Interviewer: What surface does the binder cover?

Designer: A largely hydrophobic patch on a PqqD family protein from Desulfatirhabdium butyrativorans, made up of a strand, neighboring loops and helical faces. The binder is a nanobody. All structures and binding outcomes here come from computation rather than measurement.

Interviewer: Here are the sequences, each numbered sequentially, without an antibody numbering scheme.

Target: MLPFGRRRSATSPVMTRQQALSCVPVKVPSVQATRSESQTVVISYVEPLHPVLSAIRRTFGKAPEGRIRKLELDAMGTSVWDWIDGVATVADLAVRFTERYGVLRQEAELSVSQFLRELGKRGIILLQVPNPLKDPSHGHSE

Starting nanobody: QVQLQESGGGLVQAGGSLRLSCAASGSNISDKPAGWYRQAPGKQREFVAISLPGGTIYAGSVKGRFTISRDNAKNTVYLQMNSLEPEDTAVYYCNVYEEWFIYWGQGTQVTVSA

Co-folded model of the target and the binder:
Amino acid sequence: MLPFGRRRSATSPVMTRQQALSCVPVKVPSVQATRSESQTVVISYVEPLHPVLSAIRRTFGKAPEGRIRKLELDAMGTSVWDWIDGVATVADLAVRFTERYGVLRQEAELSVSQFLRELGKRGIILLQVPNPLKDPSHGHSE
Amino acid sequence: QVQLQESGGGLVQAGGSLRLSCAASGSNISDKPAGWYRQAPGKQREFVAISLPGGTIYAGSVKGRFTISRDNAKNTVYLQMNSLEPEDTAVYYCNVYEEWFIYWGQGTQVTVSA
């Protein structure tokens, strides 16, 4: 089971916190998700040598290399997973998380971001970075 | 912090050729997946080509006519478009994958007249 928790992986941040909150997570199309009897999401994916490259190749119909793995999300991770719709930003997910679980906004932002990072490392999701000149950002002023 | 700028678009007659450039700054993209997408008016953005470590992938509609390439010294990705048809008319966008992030350029207009 993937515990929903915080673990910082900030050896060299690629973008600011505000930029990261404006990204839009998308599910990799070939990843399968089912429900356990406890109503948590179980993700079936291929654990490849190069998770992000494999996710990109799978998006274009290429055969995956690696072993099939299952990852069970906890209740909070399941909620966030269900909210990923290809439109909501990380900030939108964090707001929804605060509403659902009653935590502080800053804590929700960190927890949701870390969860999404863990899925990204495994090639389960990708994050679309908005174009700062043209893309409206739900967490940024224009 | 990858920033991408496309160039090389324009108006061309059917059967003609154009070469698009995507210059990257803020990160070296030589070892990162980089590709091209296009969006015609009223349509969804569609895949054109991607350069991956270990090979390239083309959309079926452009295979044999378009070639993706790189100049790593210039941190730039190219799309050579030959035998252009009016249905190739679109705004062309490059993108780069850095870890699980997808960065996009602003786009360059390509118009192919009959």
């Amino acid at each position: 089971m993937l515990p929903f928790g915080r673990r910082r992986s900030a050896t060299s941040p690629v973008m600011t916190r505000q930029q990261a909150l404006s990204c839009v997570p998308v599910k990799v199309p070939s990843v399968q998700a089912t429900r356990s009897e406890s109503q948590t999401v179980v993700i079936s994916y291929v654990e490849p040598l190069h998770p992000v490259l494999s996710a990109i190749r799978r998006t274009f119909g290429k055969a995956p290399e690696g072993r099939i793995r299952k990852l069970e999300l906890d209740a909070m991770g399941t909620s966030v997973w269900d909210w990923i719709d290809g439109v909501a930003t990380v900030a939108d997910l964090a707001v929804r998380f605060t509403e659902r679980y009653g935590v502080l906004r800053q804590e929700a932002e960190l927890s949701v971001s870390q969860f999404l990072r863990e899925l990204g490392k495994r090639g389960i999701i990708l994050l679309q970075v908005p174009n700062p000149l043209k893309d409206p950002s739900h967490g940024h002023s224009e | 912090q990858v920033q991408l700028q496309e160039s090389g678009g324009g108006l061309v007659q059917a059967g003609g050729s154009l070469r698009l450039s995507c210059a990257a700054s803020g990160s070296n993209i030589s070892d990162k997946p980089a590709g091209w997408y296009r969006q015609a008016p009223g349509k969804q953005r569609e895949f054109v080509a991607i350069s991956l470590p270990g090979g390239t992938i083309y959309a079926g509609s452009v295979k044999g006519r378009f070639t993706i390439s790189r100049d790593n010294a210039k941190n730039t990705v190219y799309l050579q478009m030959n035998s252009l048809e009016p249905e190739d008319t679109a705004v062309y966008y490059c993108n780069v994958y850095e870890e699980w992030f997808i960065y996009w350029g602003q786009g360059t207009q390509v118009t192919v007249s009959a």

How do they meet?

Designer: The binder's CDR3 runs along the target's strand, with W100 and I102 making backbone hydrogen bonds to target L127 and V129. CDR1, CDR2 and framework side chains cover the helix carrying target L53, I56 and F60.

Interviewer: What happens in the first trial, with P53V in CDR2 and E99M in CDR3?

Designer: The pair is predicted to be tolerated. Valine gives up proline's contact with target L53, methionine only grazes target V52, as glutamate does, and binder W100 loses target L126. The added hydrophobic surface finds no new partner, and the starting sequence remains the working design.

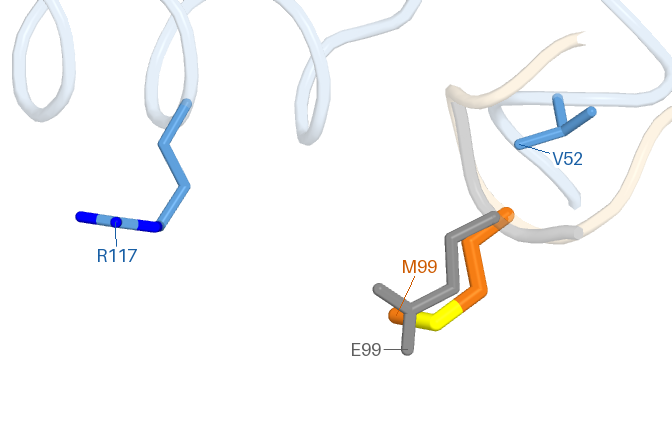
E99M beside target V52 and R117, with the old side chain gray, the new one orange and target residues blue. Throughout, dashed lines are the polar contacts of just the one model drawn; only those that persist from model to model count as bonds in the text.

Interviewer: And Y97F with Y103V, both in CDR3?

Designer: Predicted affinity decreases. The tyrosines rest on target I56 and on M15 and V129, respectively. The variant has no reliable placement, so its contacts cannot show which swap matters.

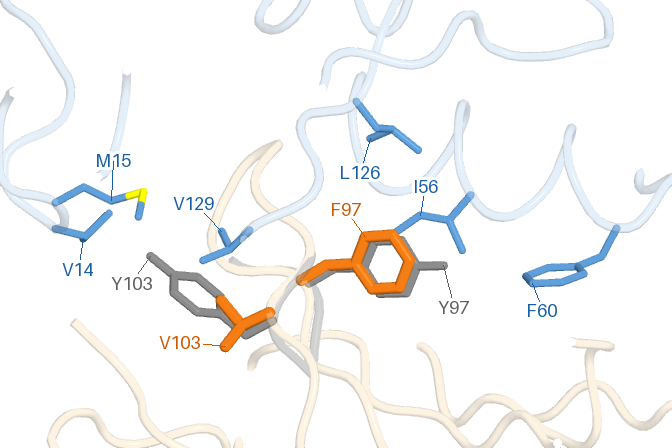
Y97F and Y103V with target M15, I56 and V129.

Interviewer: What about K32A in CDR1 and I57A in CDR2?

Designer: Predicted affinity is essentially unchanged. Position 32 has no stable contact either way. Alanine only brushes target F60 and K62, which isoleucine lies against. Some contacts elsewhere disappear, but binder L52 and T56 pick up target K62, perhaps compensating. Neither swap is kept.

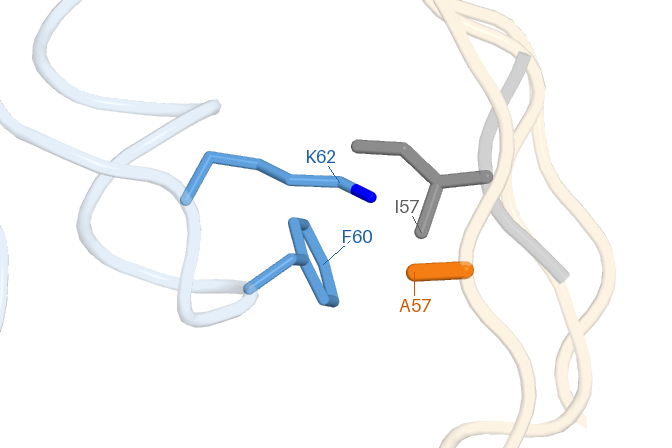
I57A near target F60 and K62.

Interviewer: Next, I50F in CDR2 with I102T in CDR3?

Designer: That ranks lower. The bulkier residue at 50 trades target F60 for I56. Threonine keeps the backbone bonds and target Q128 but loses L126, plausibly because it offers a leucine less nonpolar surface. Either swap could be responsible.

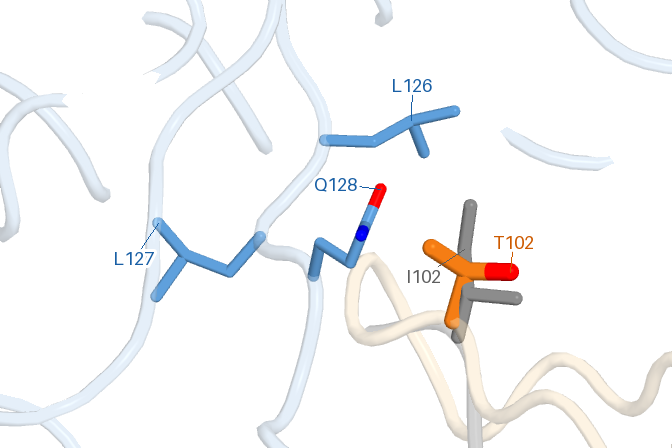
I102T beside target L126, L127 and Q128.

Interviewer: And I102T with W100G, also in CDR3?

Designer: Predicted affinity is far lower. Tryptophan fills a site lined by target V52, R117, G120, K121, L126 and L127. Glycine would leave it empty and loosen the loop, though the variant's pose is too uncertain to confirm that.

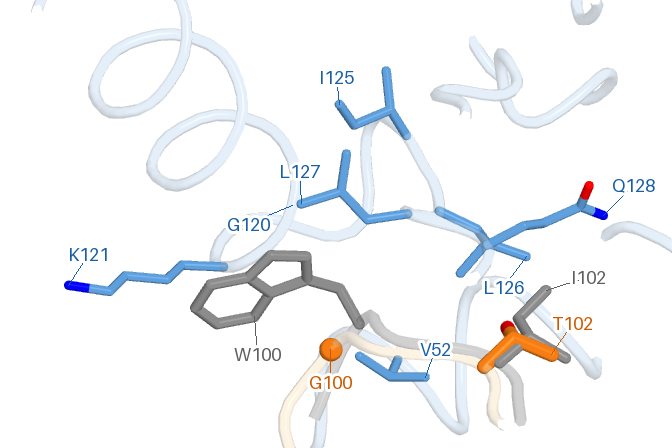
W100G and I102T with target V52, G120, K121 and L126 to Q128.

Interviewer: How does W100L do alone?

Designer: It ranks about level. Leucine keeps target G120 and L127, including the backbone bond, and loses tryptophan's other partners. A smaller hydrophobic side chain apparently suffices to match it, but the working design stays as it is.

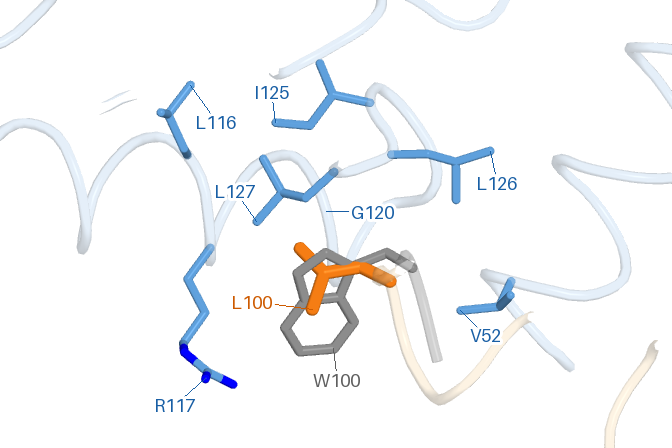
W100L near target R117, G120 and L127.

Interviewer: And W100F?

Designer: Predicted affinity increases, and F100 enters the working design. Phenylalanine touches the same target residues as tryptophan and keeps the backbone bond. The smaller ring may fit more comfortably, although the contacts alone don't explain the gain.

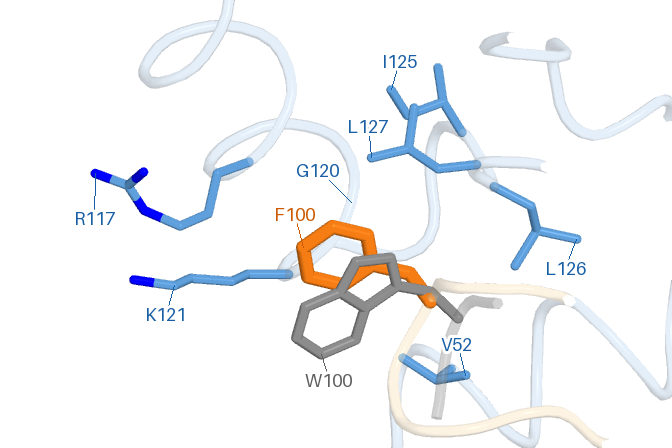
W100F among target V52, R117, G120, K121, L126 and L127.

Interviewer: What does N28S in CDR1 do together with Y97K?

Designer: It makes a poorer predicted binder. Position 28 stays off the interface. Lysine still reaches target I56, but the pose shifts, separating binder Y37 from target F60 and binder F100 from target V52. A charge may suit this hydrophobic spot less than a ring does.

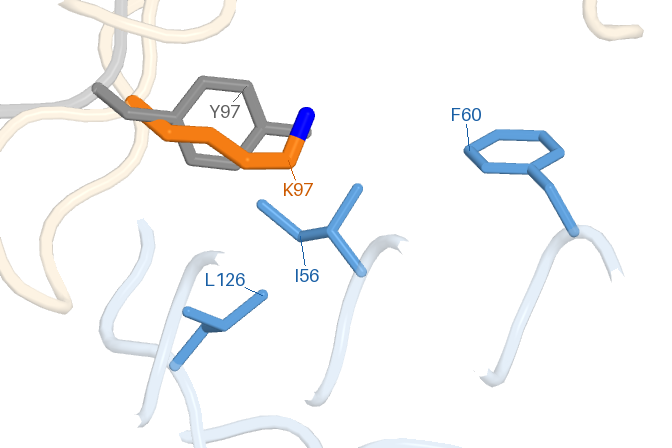
Y97K with target I56, F60 and L126.

Interviewer: And Y97F by itself?

Designer: It is predicted to be tolerated, though it isn't kept. Either ring rests on target I56, so the hydroxyl seems dispensable. That points toward Y103V in the earlier pairing, although the design has since changed at 100.

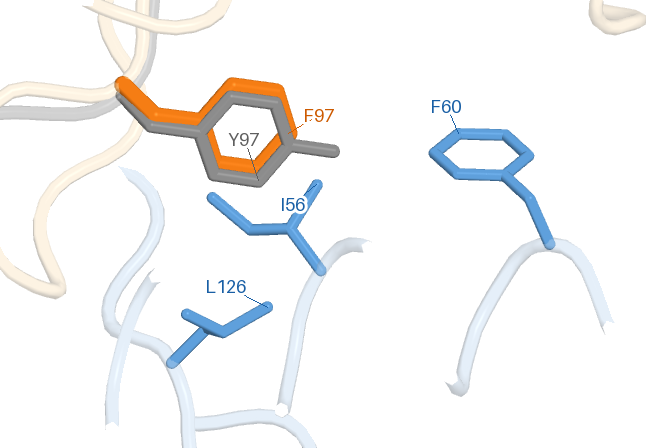
Y97F with target I56, F60 and L126.

Interviewer: What about E98L and I102V in CDR3?

Designer: The pair is predicted to be advantageous, and both join the working design. Valine preserves the contacts with target L126 and Q128 and the backbone bonds, and its branched shape suits a strand. Position 98 has no lasting contact before or after, while binder Y37 loses target F60 and binder F100 loses target V52. The contacts don't account for the gain, and neither swap can claim it alone.

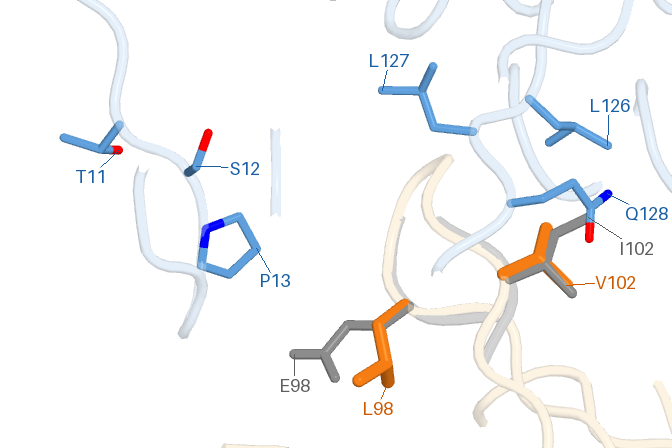
I102V and E98L with target T11 to P13 and L126 to Q128.

Interviewer: Then F100V with V102H?

Designer: Predicted affinity decreases sharply. Both original residues bond to the target's strand, and the variant finds no dependable pose. Valine may underfill the site by target G120, and histidine may be too polar or bulky beside target L126.

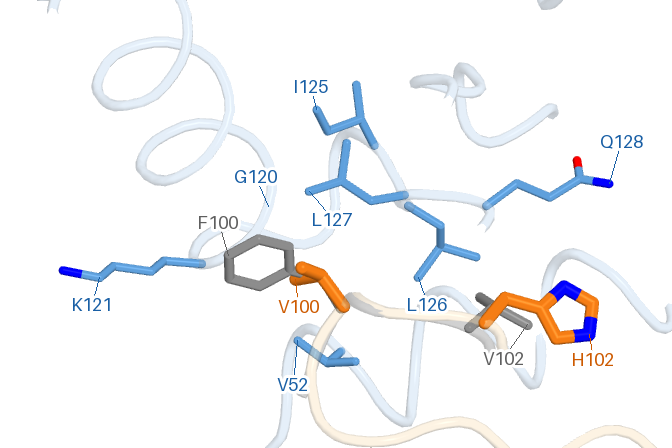
F100V and V102H with target G120, K121 and L126 to Q128.

Interviewer: And F100L with V102A?

Designer: This ranks far lower. The backbone bonds survive, but leucine loses target R117 and K121, and alanine loses L126. Binder Q106 gains target N131 and L133, evidently too little to compensate. Strand pairing seems to need side-chain packing around it.

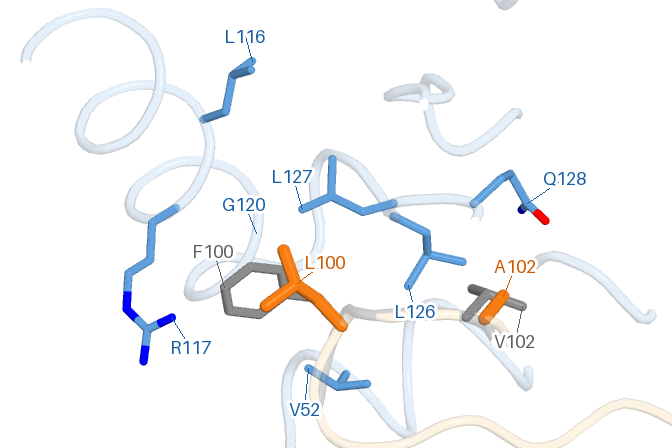
F100L and V102A with target R117, G120 and L126 to Q128.

Interviewer: Suppose F100L comes with I57V instead?

Designer: Predicted affinity is lower. Leucine again loses target R117 and K121, while valine at 57 keeps target F60 but loses K62. The drop is milder than with V102A, which suggests that alanine adds a cost there.

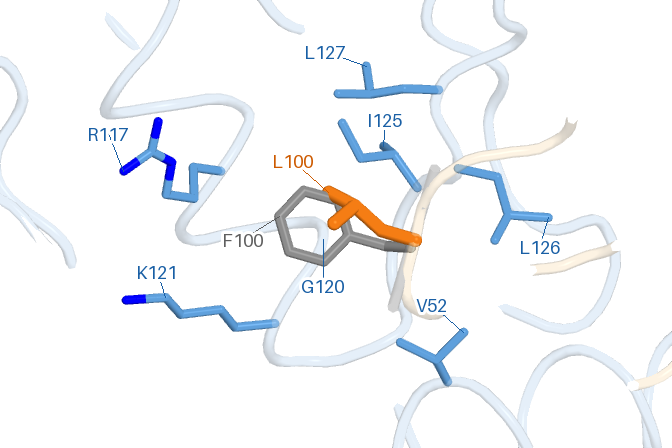
F100L near target R117, G120, K121 and L127.

Interviewer: What happens with G54D in CDR2 and F101Y in CDR3?

Designer: The result is a better predicted binder and becomes the working design. Glycine has no stable contact, whereas aspartate forms a salt bridge with target R57. Tyrosine keeps phenylalanine's partners, target M15, C23, L127 and V129. Binder Y37 also regains target F60, and binder F100 regains target V52. The charge pairing is an appealing explanation, but neither swap is tested alone.

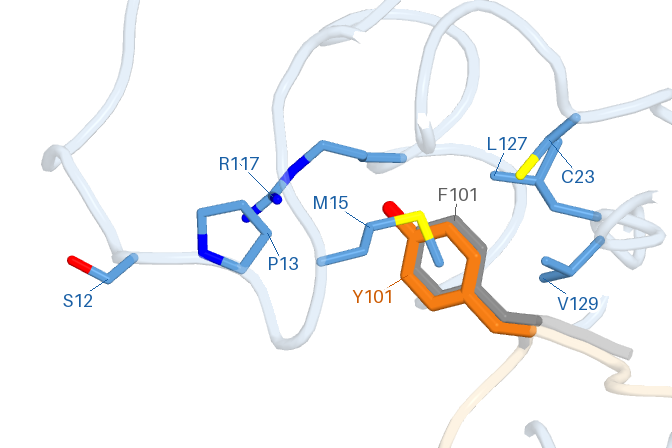
F101Y among target M15, C23, L127 and V129.

Interviewer: And E99L alone?

Designer: It is predicted to be damaging. Leucine merely skims target V52, as glutamate does, so the contacts offer no explanation. Methionine here, paired with P53V, brings no gain either.

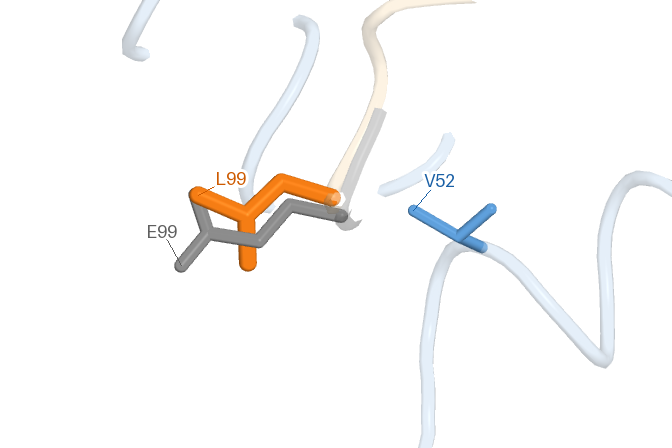
E99L beside target V52.

Interviewer: How about I57R and Y97R?

Designer: Predicted affinity is much lower. In the working design, I57 touches target K62, and Y97 touches target I56 and L126. The variant cannot be placed with confidence, but arginines would put positive charge near a lysine and against hydrophobic side chains, both plausibly unfavorable.

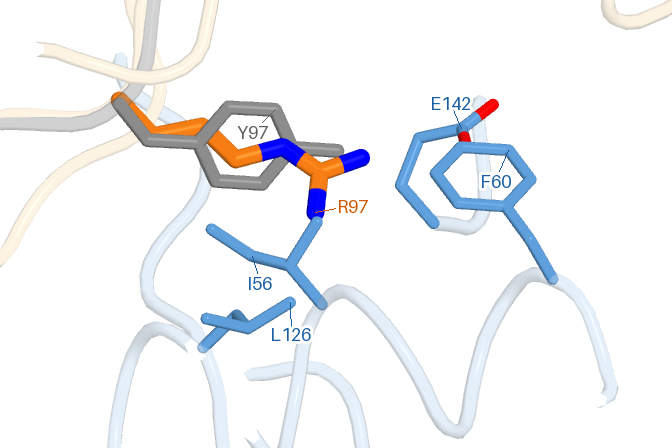
Y97R laid onto the working design's pose, with target I56, F60 and L126.

Interviewer: And F100Y with Y103M?

Designer: That ranks lower. Tyrosine keeps phenylalanine's partners, methionine still meets target M15 and V129, and binder Q106 gains a hydrogen bond to the backbone of target L133. The contacts don't reveal the cause; burying a hydroxyl at 100 or losing the ring at 103 could each cost something.

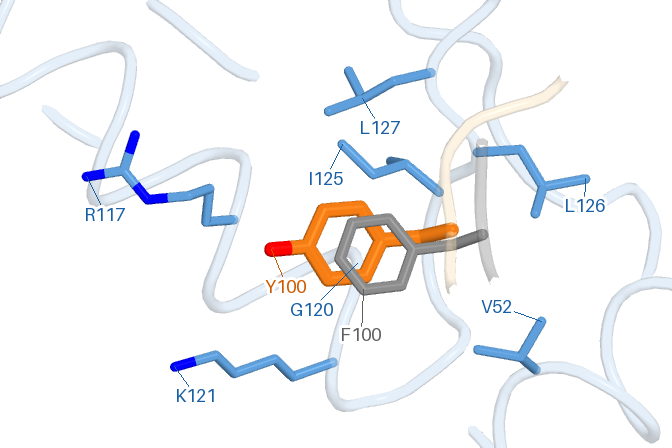
F100Y among target V52, R117, G120, K121 and L127.

Interviewer: What about Y101I with Y103V?

Designer: It is a far poorer predicted binder. Isoleucine gains target V14 but loses C23 and V129, valine loses target M15, and binder F100 loses target K121. Short, branched side chains seem unable to span the surface the rings cover.

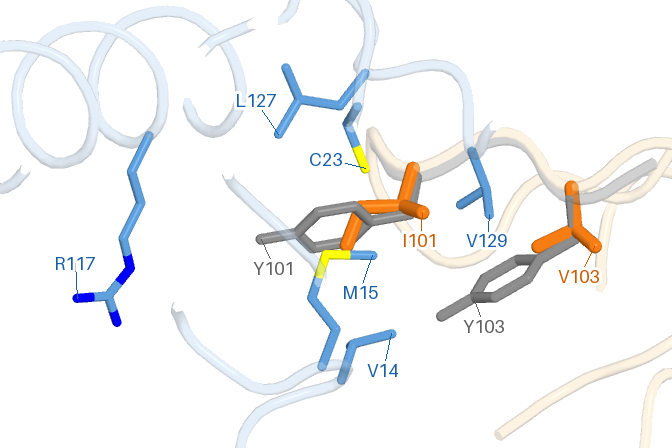
Y101I and Y103V with target V14, M15, C23, L127 and V129.

Interviewer: Which design is best overall?

Designer: The one carrying G54D, E98L, W100F, F101Y and I102V. It ranks far higher than the start, and its interface is confidently predicted.

Final nanobody: QVQLQESGGGLVQAGGSLRLSCAASGSNISDKPAGWYRQAPGKQREFVAISLPDGTIYAGSVKGRFTISRDNAKNTVYLQMNSLEPEDTAVYYCNVYLEFYVYWGQGTQVTVSA

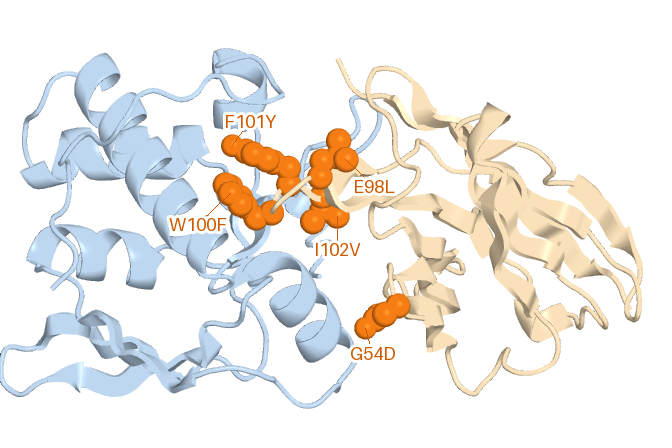
The final complex, with the target pale blue, the binder pale orange and side chains that differ from the start as orange spheres.

Interviewer: So what does this target want from a binder?

Designer: The predictions favor a CDR3 whose backbone pairs with target L127 and V129, supported by well-fitting side chains. At binder position 100, phenylalanine does best in the site by target R117, G120 and K121. They favor rings at 101 and 103 over target M15 and V129, valine or isoleucine at 102 against target L126, and tyrosine or phenylalanine at 97 against target I56. Binder Y37, F47 and I50 cover target F60, and aspartate at 54 complements target R57, though its separate contribution is unknown.

The predictions disfavor leucine at 99. With less certainty, since the swaps come in pairs, they also argue against positive charge at 97, very small residues at 100, small or polar ones at 102, and short, branched replacements for the rings at 101 and 103.